Nanobody design against an archaeal VRR-NUC domain protein

A helical lysine sat at the centre of this site, reaching toward aspartates on the starting binder. The target was a VRR-NUC domain-containing protein from a Candidatus Bathyarchaeota archaeon, and the binder was a nanobody. Nothing was measured in the lab: all structures and outcomes were computed predictions.

Target sequence: MSKHRQAARIDANEKEIVKALRKIPNVTVQQGHDDLLCGYKGVTYWFEIKDPDKVFNKDGGFKKGAIKPSQEKLLENWTGHYQIVWELDQILKAMGICGT

Starting binder: EVQLVESGGGTVQPGGSLRLSCEVSGTISEIFFMGWDRQAPGKQRELVATIDDDGRTAYADSVKGRFAISRDKDKNTVYLEMNNLKPEDTAVYYCDVLSTDEDVSGAYISWGQGTQVTVSS

In silico complex, binder last:
Amino acid sequence: MSKHRQAARIDANEKEIVKALRKIPNVTVQQGHDDLLCGYKGVTYWFEIKDPDKVFNKDGGFKKGAIKPSQEKLLENWTGHYQIVWELDQILKAMGICGT
Amino acid sequence: EVQLVESGGGTVQPGGSLRLSCEVSGTISEIFFMGWDRQAPGKQRELVATIDDDGRTAYADSVKGRFAISRDKDKNTVYLEMNNLKPEDTAVYYCDVLSTDEDVSGAYISWGQGTQVTVSS
């Protein structure tokens, strides 16, 4: 009799997010100090990973100081793909990595 | 929830072959990749092979040319053909999948309990 699945949600933990992304063929990941550059099918994506427990208020808004001024400037002005994320699913969706 | 059913492990002599299978089922919205890891006693779990939705593959250097991963999309099943097996291939082999669940947000990596492959000299 086969064993049941074991599973782990991949969120907030940059190490586990990077580990999962590197298992996807044709995805490259370059880790920066607090950010990731991900390559997929000729496009580069720039992600900032935040821990939702540290960045969101109880009402769902961002805590004061959760988004740095430099990051706010990037969100407003960067003409490539820059995105703040807290779980792997957001990264997969942004990169157009689709399953069936 | 996602269920994984692994099969095909066993004991073989060096130079032998095995075919591992893993069927993934349950409340699945999307599967992004399927693959195999392995863990030998006293060692860290390591990637063996992966295959994505487009059929692209990746292999550990230690198994290139000897192992082949393939997928049957209709059955959500992944296979690992292992040829020219060596004693150092002895390990528990785990099927894993990166997927979404239609009822729960977020992406999950899921894995089975593993199947033992033993290559005895």

Residues are numbered sequentially along each chain, without an antibody scheme. At the start, the binder's CDR3 paired its backbone with the target segment from Gln6 to Ile10. CDR1 and CDR2 spread over target Lys23 to Asn26 and the tail ending at Thr100. Each variant was made from, and compared with, the best design so far, called the working design. All substitutions were in the binder.

1. Ala58→Lys changed a CDR2 residue that rested against target Pro25. The predicted call was better, and the variant became the working design. Lysine kept that contact and added a hydrogen bond to the backbone of target Arg22, probably helping through its reach and its donor group.

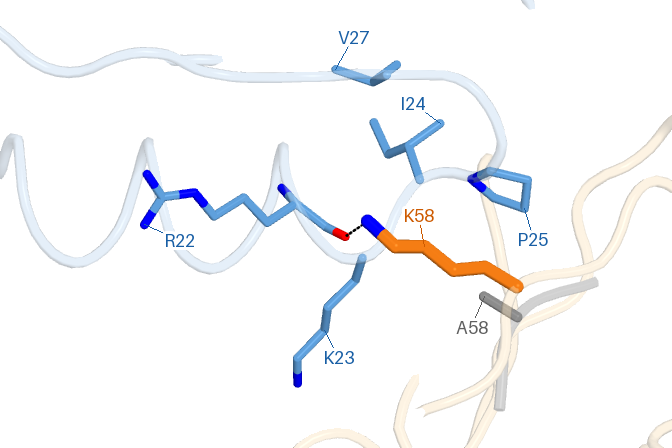
Ala58→Lys near target Arg22 and Pro25, with the old side chain gray, the new one orange and target residues blue. Throughout, dashed lines are the polar contacts of just the one model drawn; the text follows the consensus of the predictions, so the two can differ.

2. Glu30→Asp/Arg56→Asp altered a CDR1 glutamate hydrogen-bonded to the backbone of target Gly99, and a CDR2 arginine near target Pro25 and Lys41. Bearing both, the binder was predicted to bind more strongly, and both were kept. Asp30 touched Gly99 without the hydrogen bond, while Asp56 bonded to target Asn26. Removing a positive charge near Lys41 may have helped, though neither substitution was tested alone.

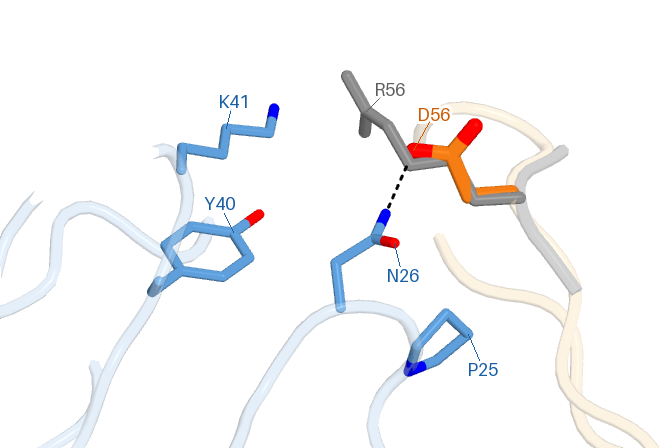
Arg56→Asp with target Pro25, Asn26 and Lys41.

3. Asp30→Arg reversed the charge of a residue lying against target Gly99. Engagement was expected to be preserved, and the working design kept Asp30. Arginine made the same contact, suggesting that charge mattered little here.

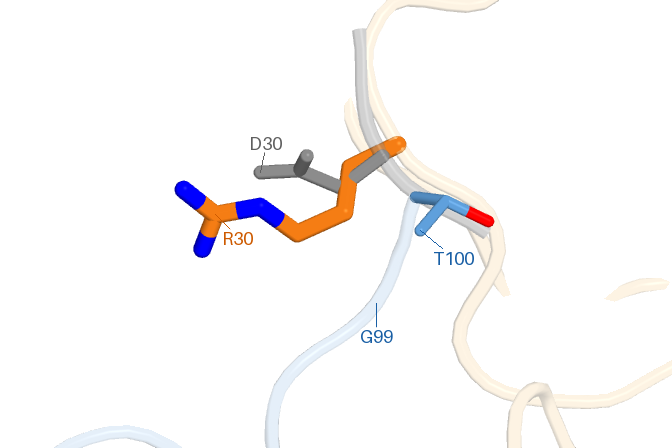
Asp30→Arg beside target Gly99 and Thr100.

4. Asp56→Leu replaced the hydrogen-bond partner of target Asn26. When it was introduced, modelled binding weakened, and it was dropped. Leucine leaned on target Pro25 instead, a nonpolar contact that apparently could not make up for the polar one.

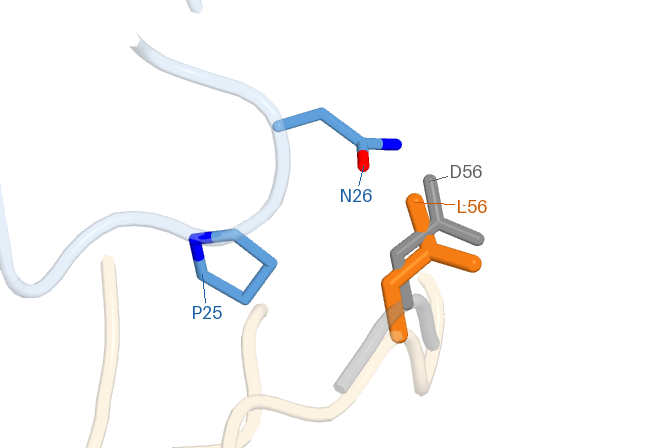
Asp56→Leu with target Pro25 and Asn26.

5. Phe33→Trp enlarged a CDR1 ring set against target Lys23 and Ile24. In its presence, predicted binding appeared diminished, so Phe33 stayed. Tryptophan kept those contacts and hydrogen-bonded to the backbone of target Ala20, but binder Leu47 lost touch with Lys23, and binder Ser110 with target Ala7. The larger ring may have disturbed the fit.

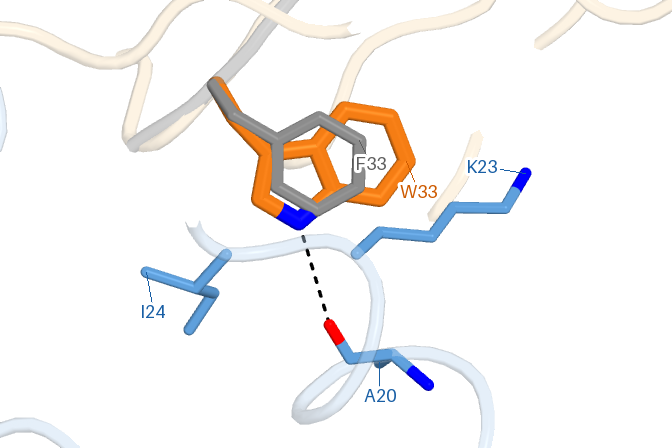
Phe33→Trp among target Ala20, Lys23 and Ile24.

6. Ile109→Tyr changed a CDR3 residue that touched target Ala8 and Ile10 and paired with the Ala8 backbone. The prediction was no change in binding, and Ile109 was retained. Tyrosine preserved the pairing and added a hydrogen bond to target Lys23, while binder Tyr108 lost contact with Ala8. The backbone interaction probably mattered more than the exact side chain.

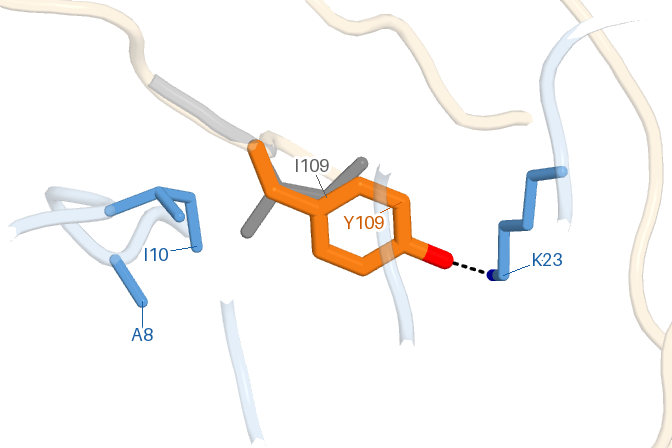
Ile109→Tyr with target Ala8, Ile10 and Lys23.

7. Asp53→Gln/Ser105→Tyr altered a CDR2 residue against target Gly99 and Thr100, and a CDR3 residue that grazed target Arg9. The computed call was no difference, and neither was kept. Gln53 hydrogen-bonded to the backbone of target Cys98 but left Thr100, and Tyr105 bonded to target Glu87. The new bonds brought no net gain, perhaps because they merely replaced bonds to water.

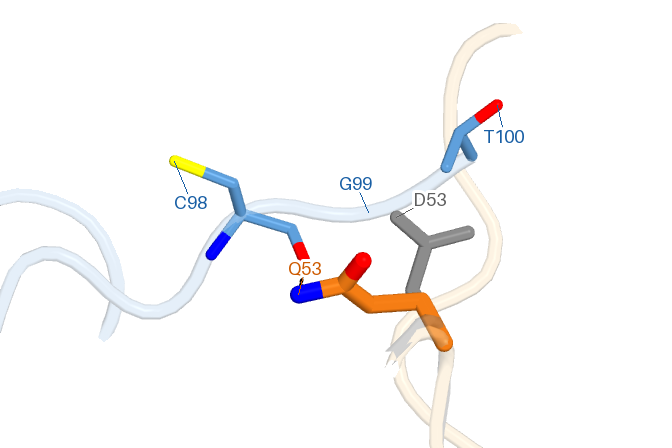
Asp53→Gln near target Cys98, Gly99 and Thr100.

8. Ala107→Val enlarged a CDR3 residue that touched target Leu88 and paired with the backbone of target Ile10. Bearing it, the binder was predicted to bind more strongly, and this became the working design. Valine kept both interactions and also reached target Asp89 and Leu92. Its branched side chain suits an extended backbone and probably filled spare room against the helix.

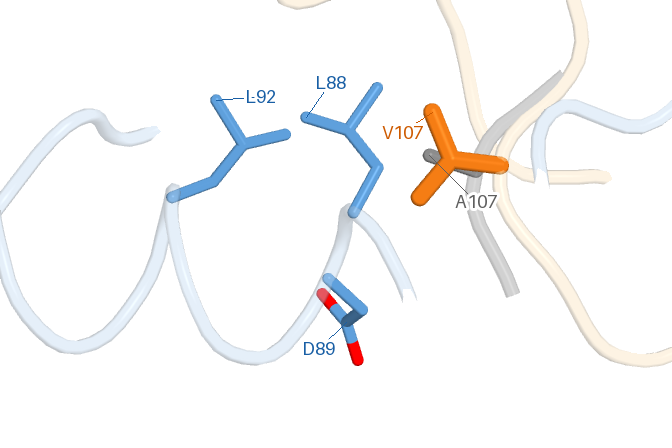
Ala107→Val facing target Leu88, Asp89 and Leu92.

9. Asp96→Asn neutralized a CDR3 residue that formed a salt bridge with target Lys23. Engagement was expected to be severely impaired, and Asp96 stayed. Asparagine found no stable partner, and binder Ser110 lost contact with target Ala7. Since the side chains are nearly the same size, the missing charge was the likely cause.

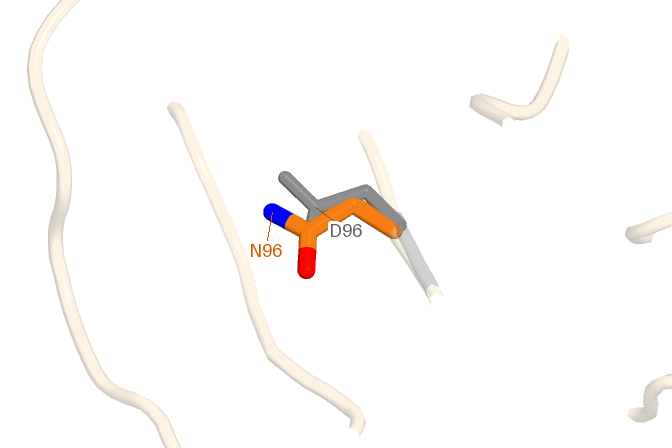
Asp96→Asn, with the earlier binder superimposed on the variant's pose and no target residue drawn.

10. Asp30→Thr/Asp53→Ala replaced aspartates beside the target's tail, the first touching Gly99 and the second touching Gly99 and hydrogen-bonding to Thr100. When the pair was introduced, modelled binding improved, and both were carried forward. The new residues stayed against the tail. Ala53 could not keep the hydrogen bond, but binder Arg71, in the framework, gained one to the Thr100 backbone. Less negative charge near the chain's end may have helped, though the credit could not be divided.

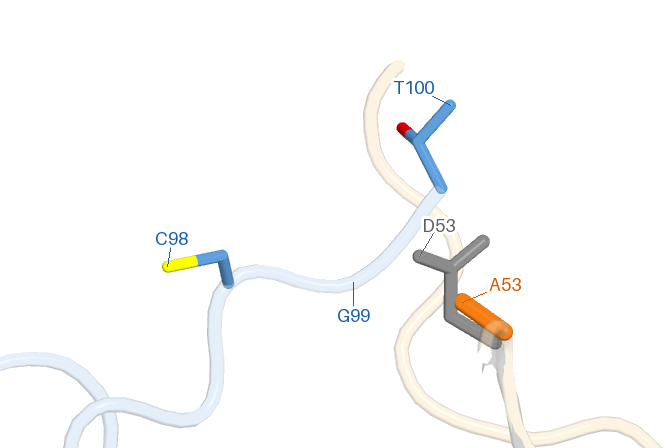
Asp53→Ala beside target Cys98, Gly99 and Thr100.

11. Phe33→Leu/Asp52→Leu changed the ring against target Lys23 and Ile24, and a CDR2 aspartate against target Pro25. In their presence, predicted binding appeared diminished, and both were discarded. Leu33 held the same partners and Leu52 added Ile24, but binder Leu98 lost target Ala20 and binder Val107 lost target Leu92. Either substitution could have unsettled CDR3.

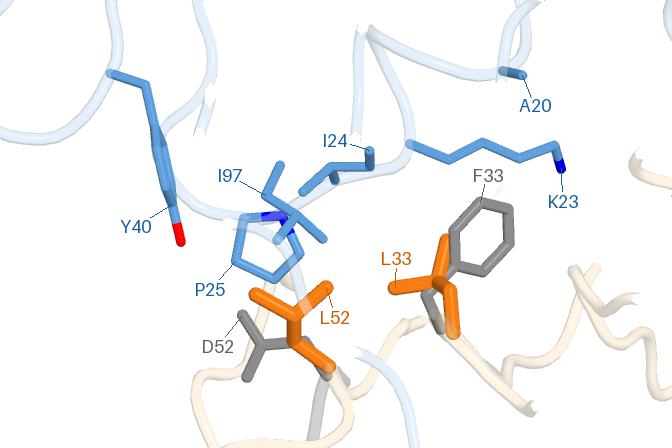
Phe33→Leu/Asp52→Leu around target Lys23, Ile24 and Pro25.

12. Ile109→Phe put a ring on the residue that touched target Ile10 and paired with the target Ala8 backbone. No change in binding was predicted, and Ile109 remained. Phenylalanine kept both interactions, as tyrosine had. However, binder Tyr108 lost Ala8, and the bridge from binder Asp96 to target Lys23 disappeared. The contacts did not explain why that loss was tolerated here.

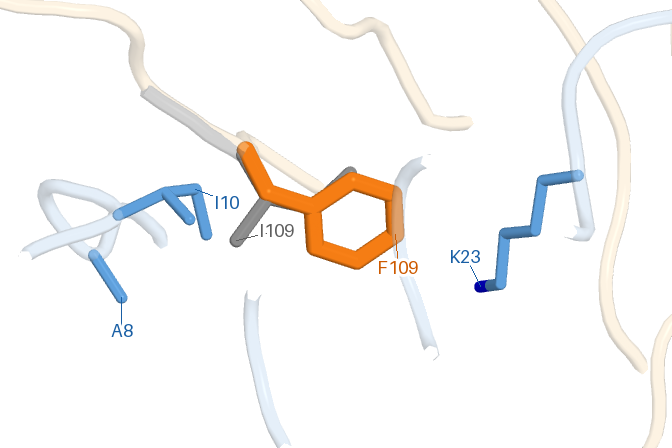
Ile109→Phe with target Ala8, Ile10 and Lys23.

13. Thr30→Pro/Ile51→Arg altered a residue against target Gly99 and a CDR2 residue that only brushed target Pro25. The predicted call was worse, and neither was kept. Pro30 added contact with target Thr100, Arg51 had no lasting partner, and binder Arg71 lost its bond to Thr100. Proline may have constrained CDR1, or arginine may have disrupted a normally inward-facing position.

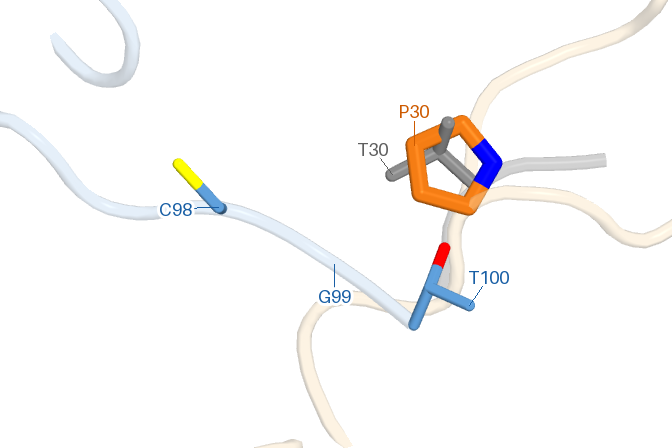
Thr30→Pro near target Cys98, Gly99 and Thr100.

14. Phe32→Val shrank a CDR1 residue that lay against target Leu92 and Cys98. Bearing it, the binder was predicted to bind less strongly, so Phe32 stayed. Valine only skimmed the patch, and losses elsewhere included the bond from binder Arg71 to target Thr100. It was probably too short to cover this hydrophobic surface.

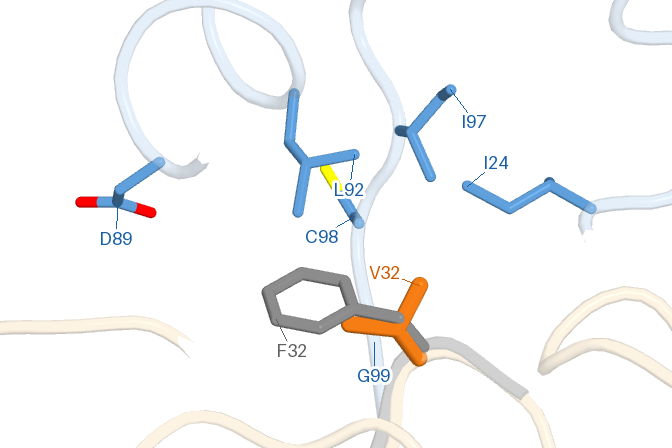
Phe32→Val facing target Leu92, Ile97, Cys98 and Gly99.

15. Phe32→Arg/Tyr108→Ser replaced that same ring and a CDR3 tyrosine lying along target Ala8 and Arg9. Engagement was expected to be greatly impaired, and the pair was dropped. Arg32 formed a salt bridge with target Asp89 and bonded to the backbone of target Ile97, while Ser108 made only faint contact. The polar gains apparently could not replace the aromatic surfaces, though each substitution's share was unknown.

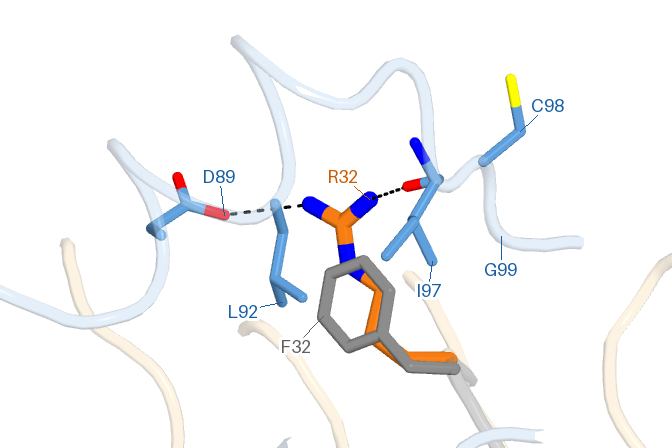
Phe32→Arg with target Asp89, Leu92 and Ile97.

16. Asp52→Met changed the aspartate against target Pro25. When it was introduced, modelled binding weakened, and Asp52 was retained. Methionine also reached target Ile24, but binder Asp54 lost its salt bridge to target Lys41, and binder Asp56 its bond to target Asn26. Asp52 may have held CDR2 in shape, which would also fit the leucine result in variant 11.

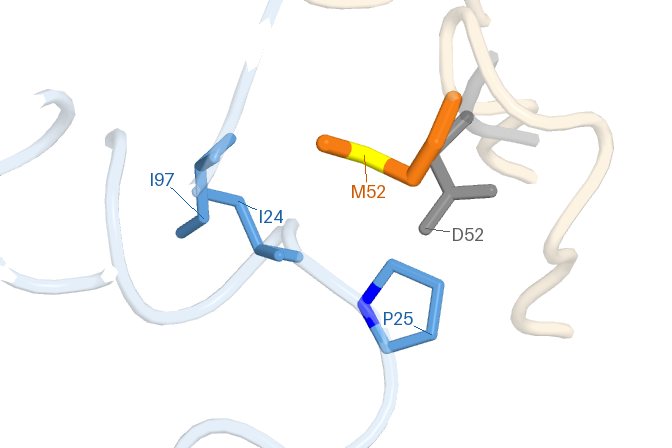
Asp52→Met near target Ile24, Pro25 and Ile97.

17. Ser105→Gly removed the side chain of a residue whose backbone hydrogen-bonded to target Arg9. Predicted binding appeared unaffected, and Ser105 stayed. Glycine merely brushed Arg9, suggesting that this bond contributed little.

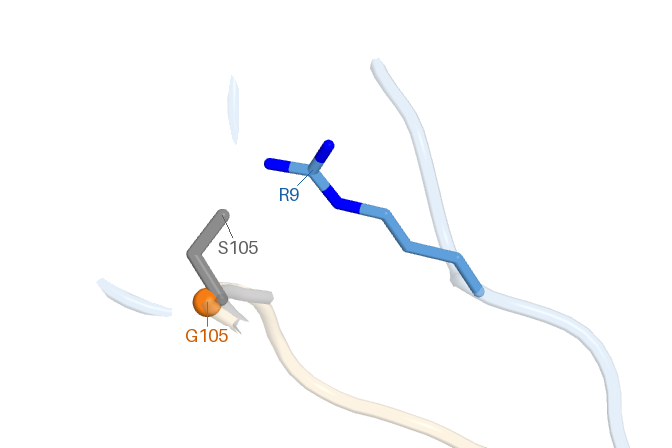
Ser105→Gly beside target Arg9.

18. Leu98→Phe/Ile109→Val altered CDR3 residues, the first against target Ala20 and Leu88, the second against target Ile10 and paired with the Ala8 backbone. The prediction was a worse binder, and neither was kept. Phe98 gained target Ile10 and Lys23 but left Leu88, Val109 kept its pairing, and binder Val107 lost target Leu92. Crowding by the new ring was plausible, but the substitutions were not separated.

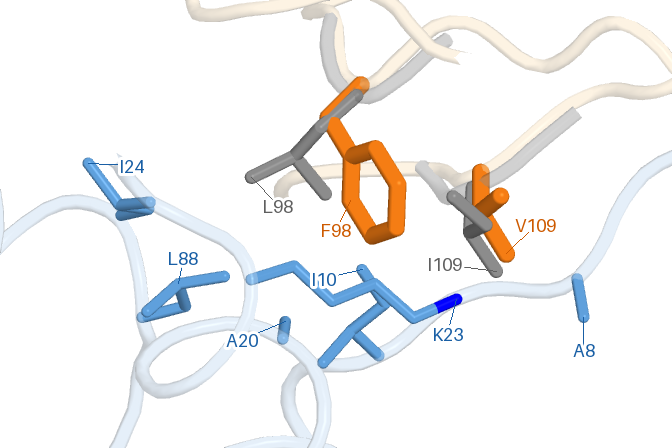
Leu98→Phe/Ile109→Val among target Ala8, Ile10, Ala20, Lys23 and Leu88.

The best design overall was variant 10, carrying Glu30→Thr/Asp53→Ala/Arg56→Asp/Ala58→Lys/Ala107→Val. It was predicted to bind far better than the start, with a confidently modelled interface.

Final binder: EVQLVESGGGTVQPGGSLRLSCEVSGTISTIFFMGWDRQAPGKQRELVATIDADGDTKYADSVKGRFAISRDKDKNTVYLEMNNLKPEDTAVYYCDVLSTDEDVSGVYISWGQGTQVTVSS

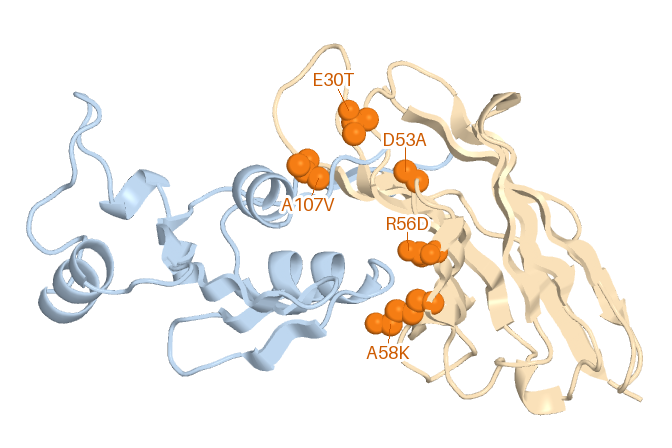
The final complex, with the target pale blue, the binder pale orange and side chains that differ from the start as orange spheres.

The predictions favored acidic partners for target Lys23, supplied by binder Asp37 and Asp96, with the charge at 96 especially sensitive. They also favored well-fitted hydrophobic side chains on the binder: Phe32 and Val107 toward target Leu92, Phe33 against target Lys23 and Ile24, and probably Leu98 between target Ala20 and Leu88. Binder residues 107, 109 and 111 paired their backbones with target Ile10, Ala8 and Gln6, with isoleucine or an aromatic ring acceptable at 109.

In CDR2, the favored arrangement was Asp52 beside target Pro25, Asp54 toward target Lys41, Asp56 toward target Asn26 and a long donor at 58 reaching the target Arg22 backbone. Small neutral residues at binder positions 30 and 53 together suited the target's tail, and position 105 was permissive. The predictions argued against neutralizing binder Asp96, shrinking Phe32, enlarging Phe33, placing hydrophobic side chains at 52 or 56, and giving up aromatic contact for extra polar bonds.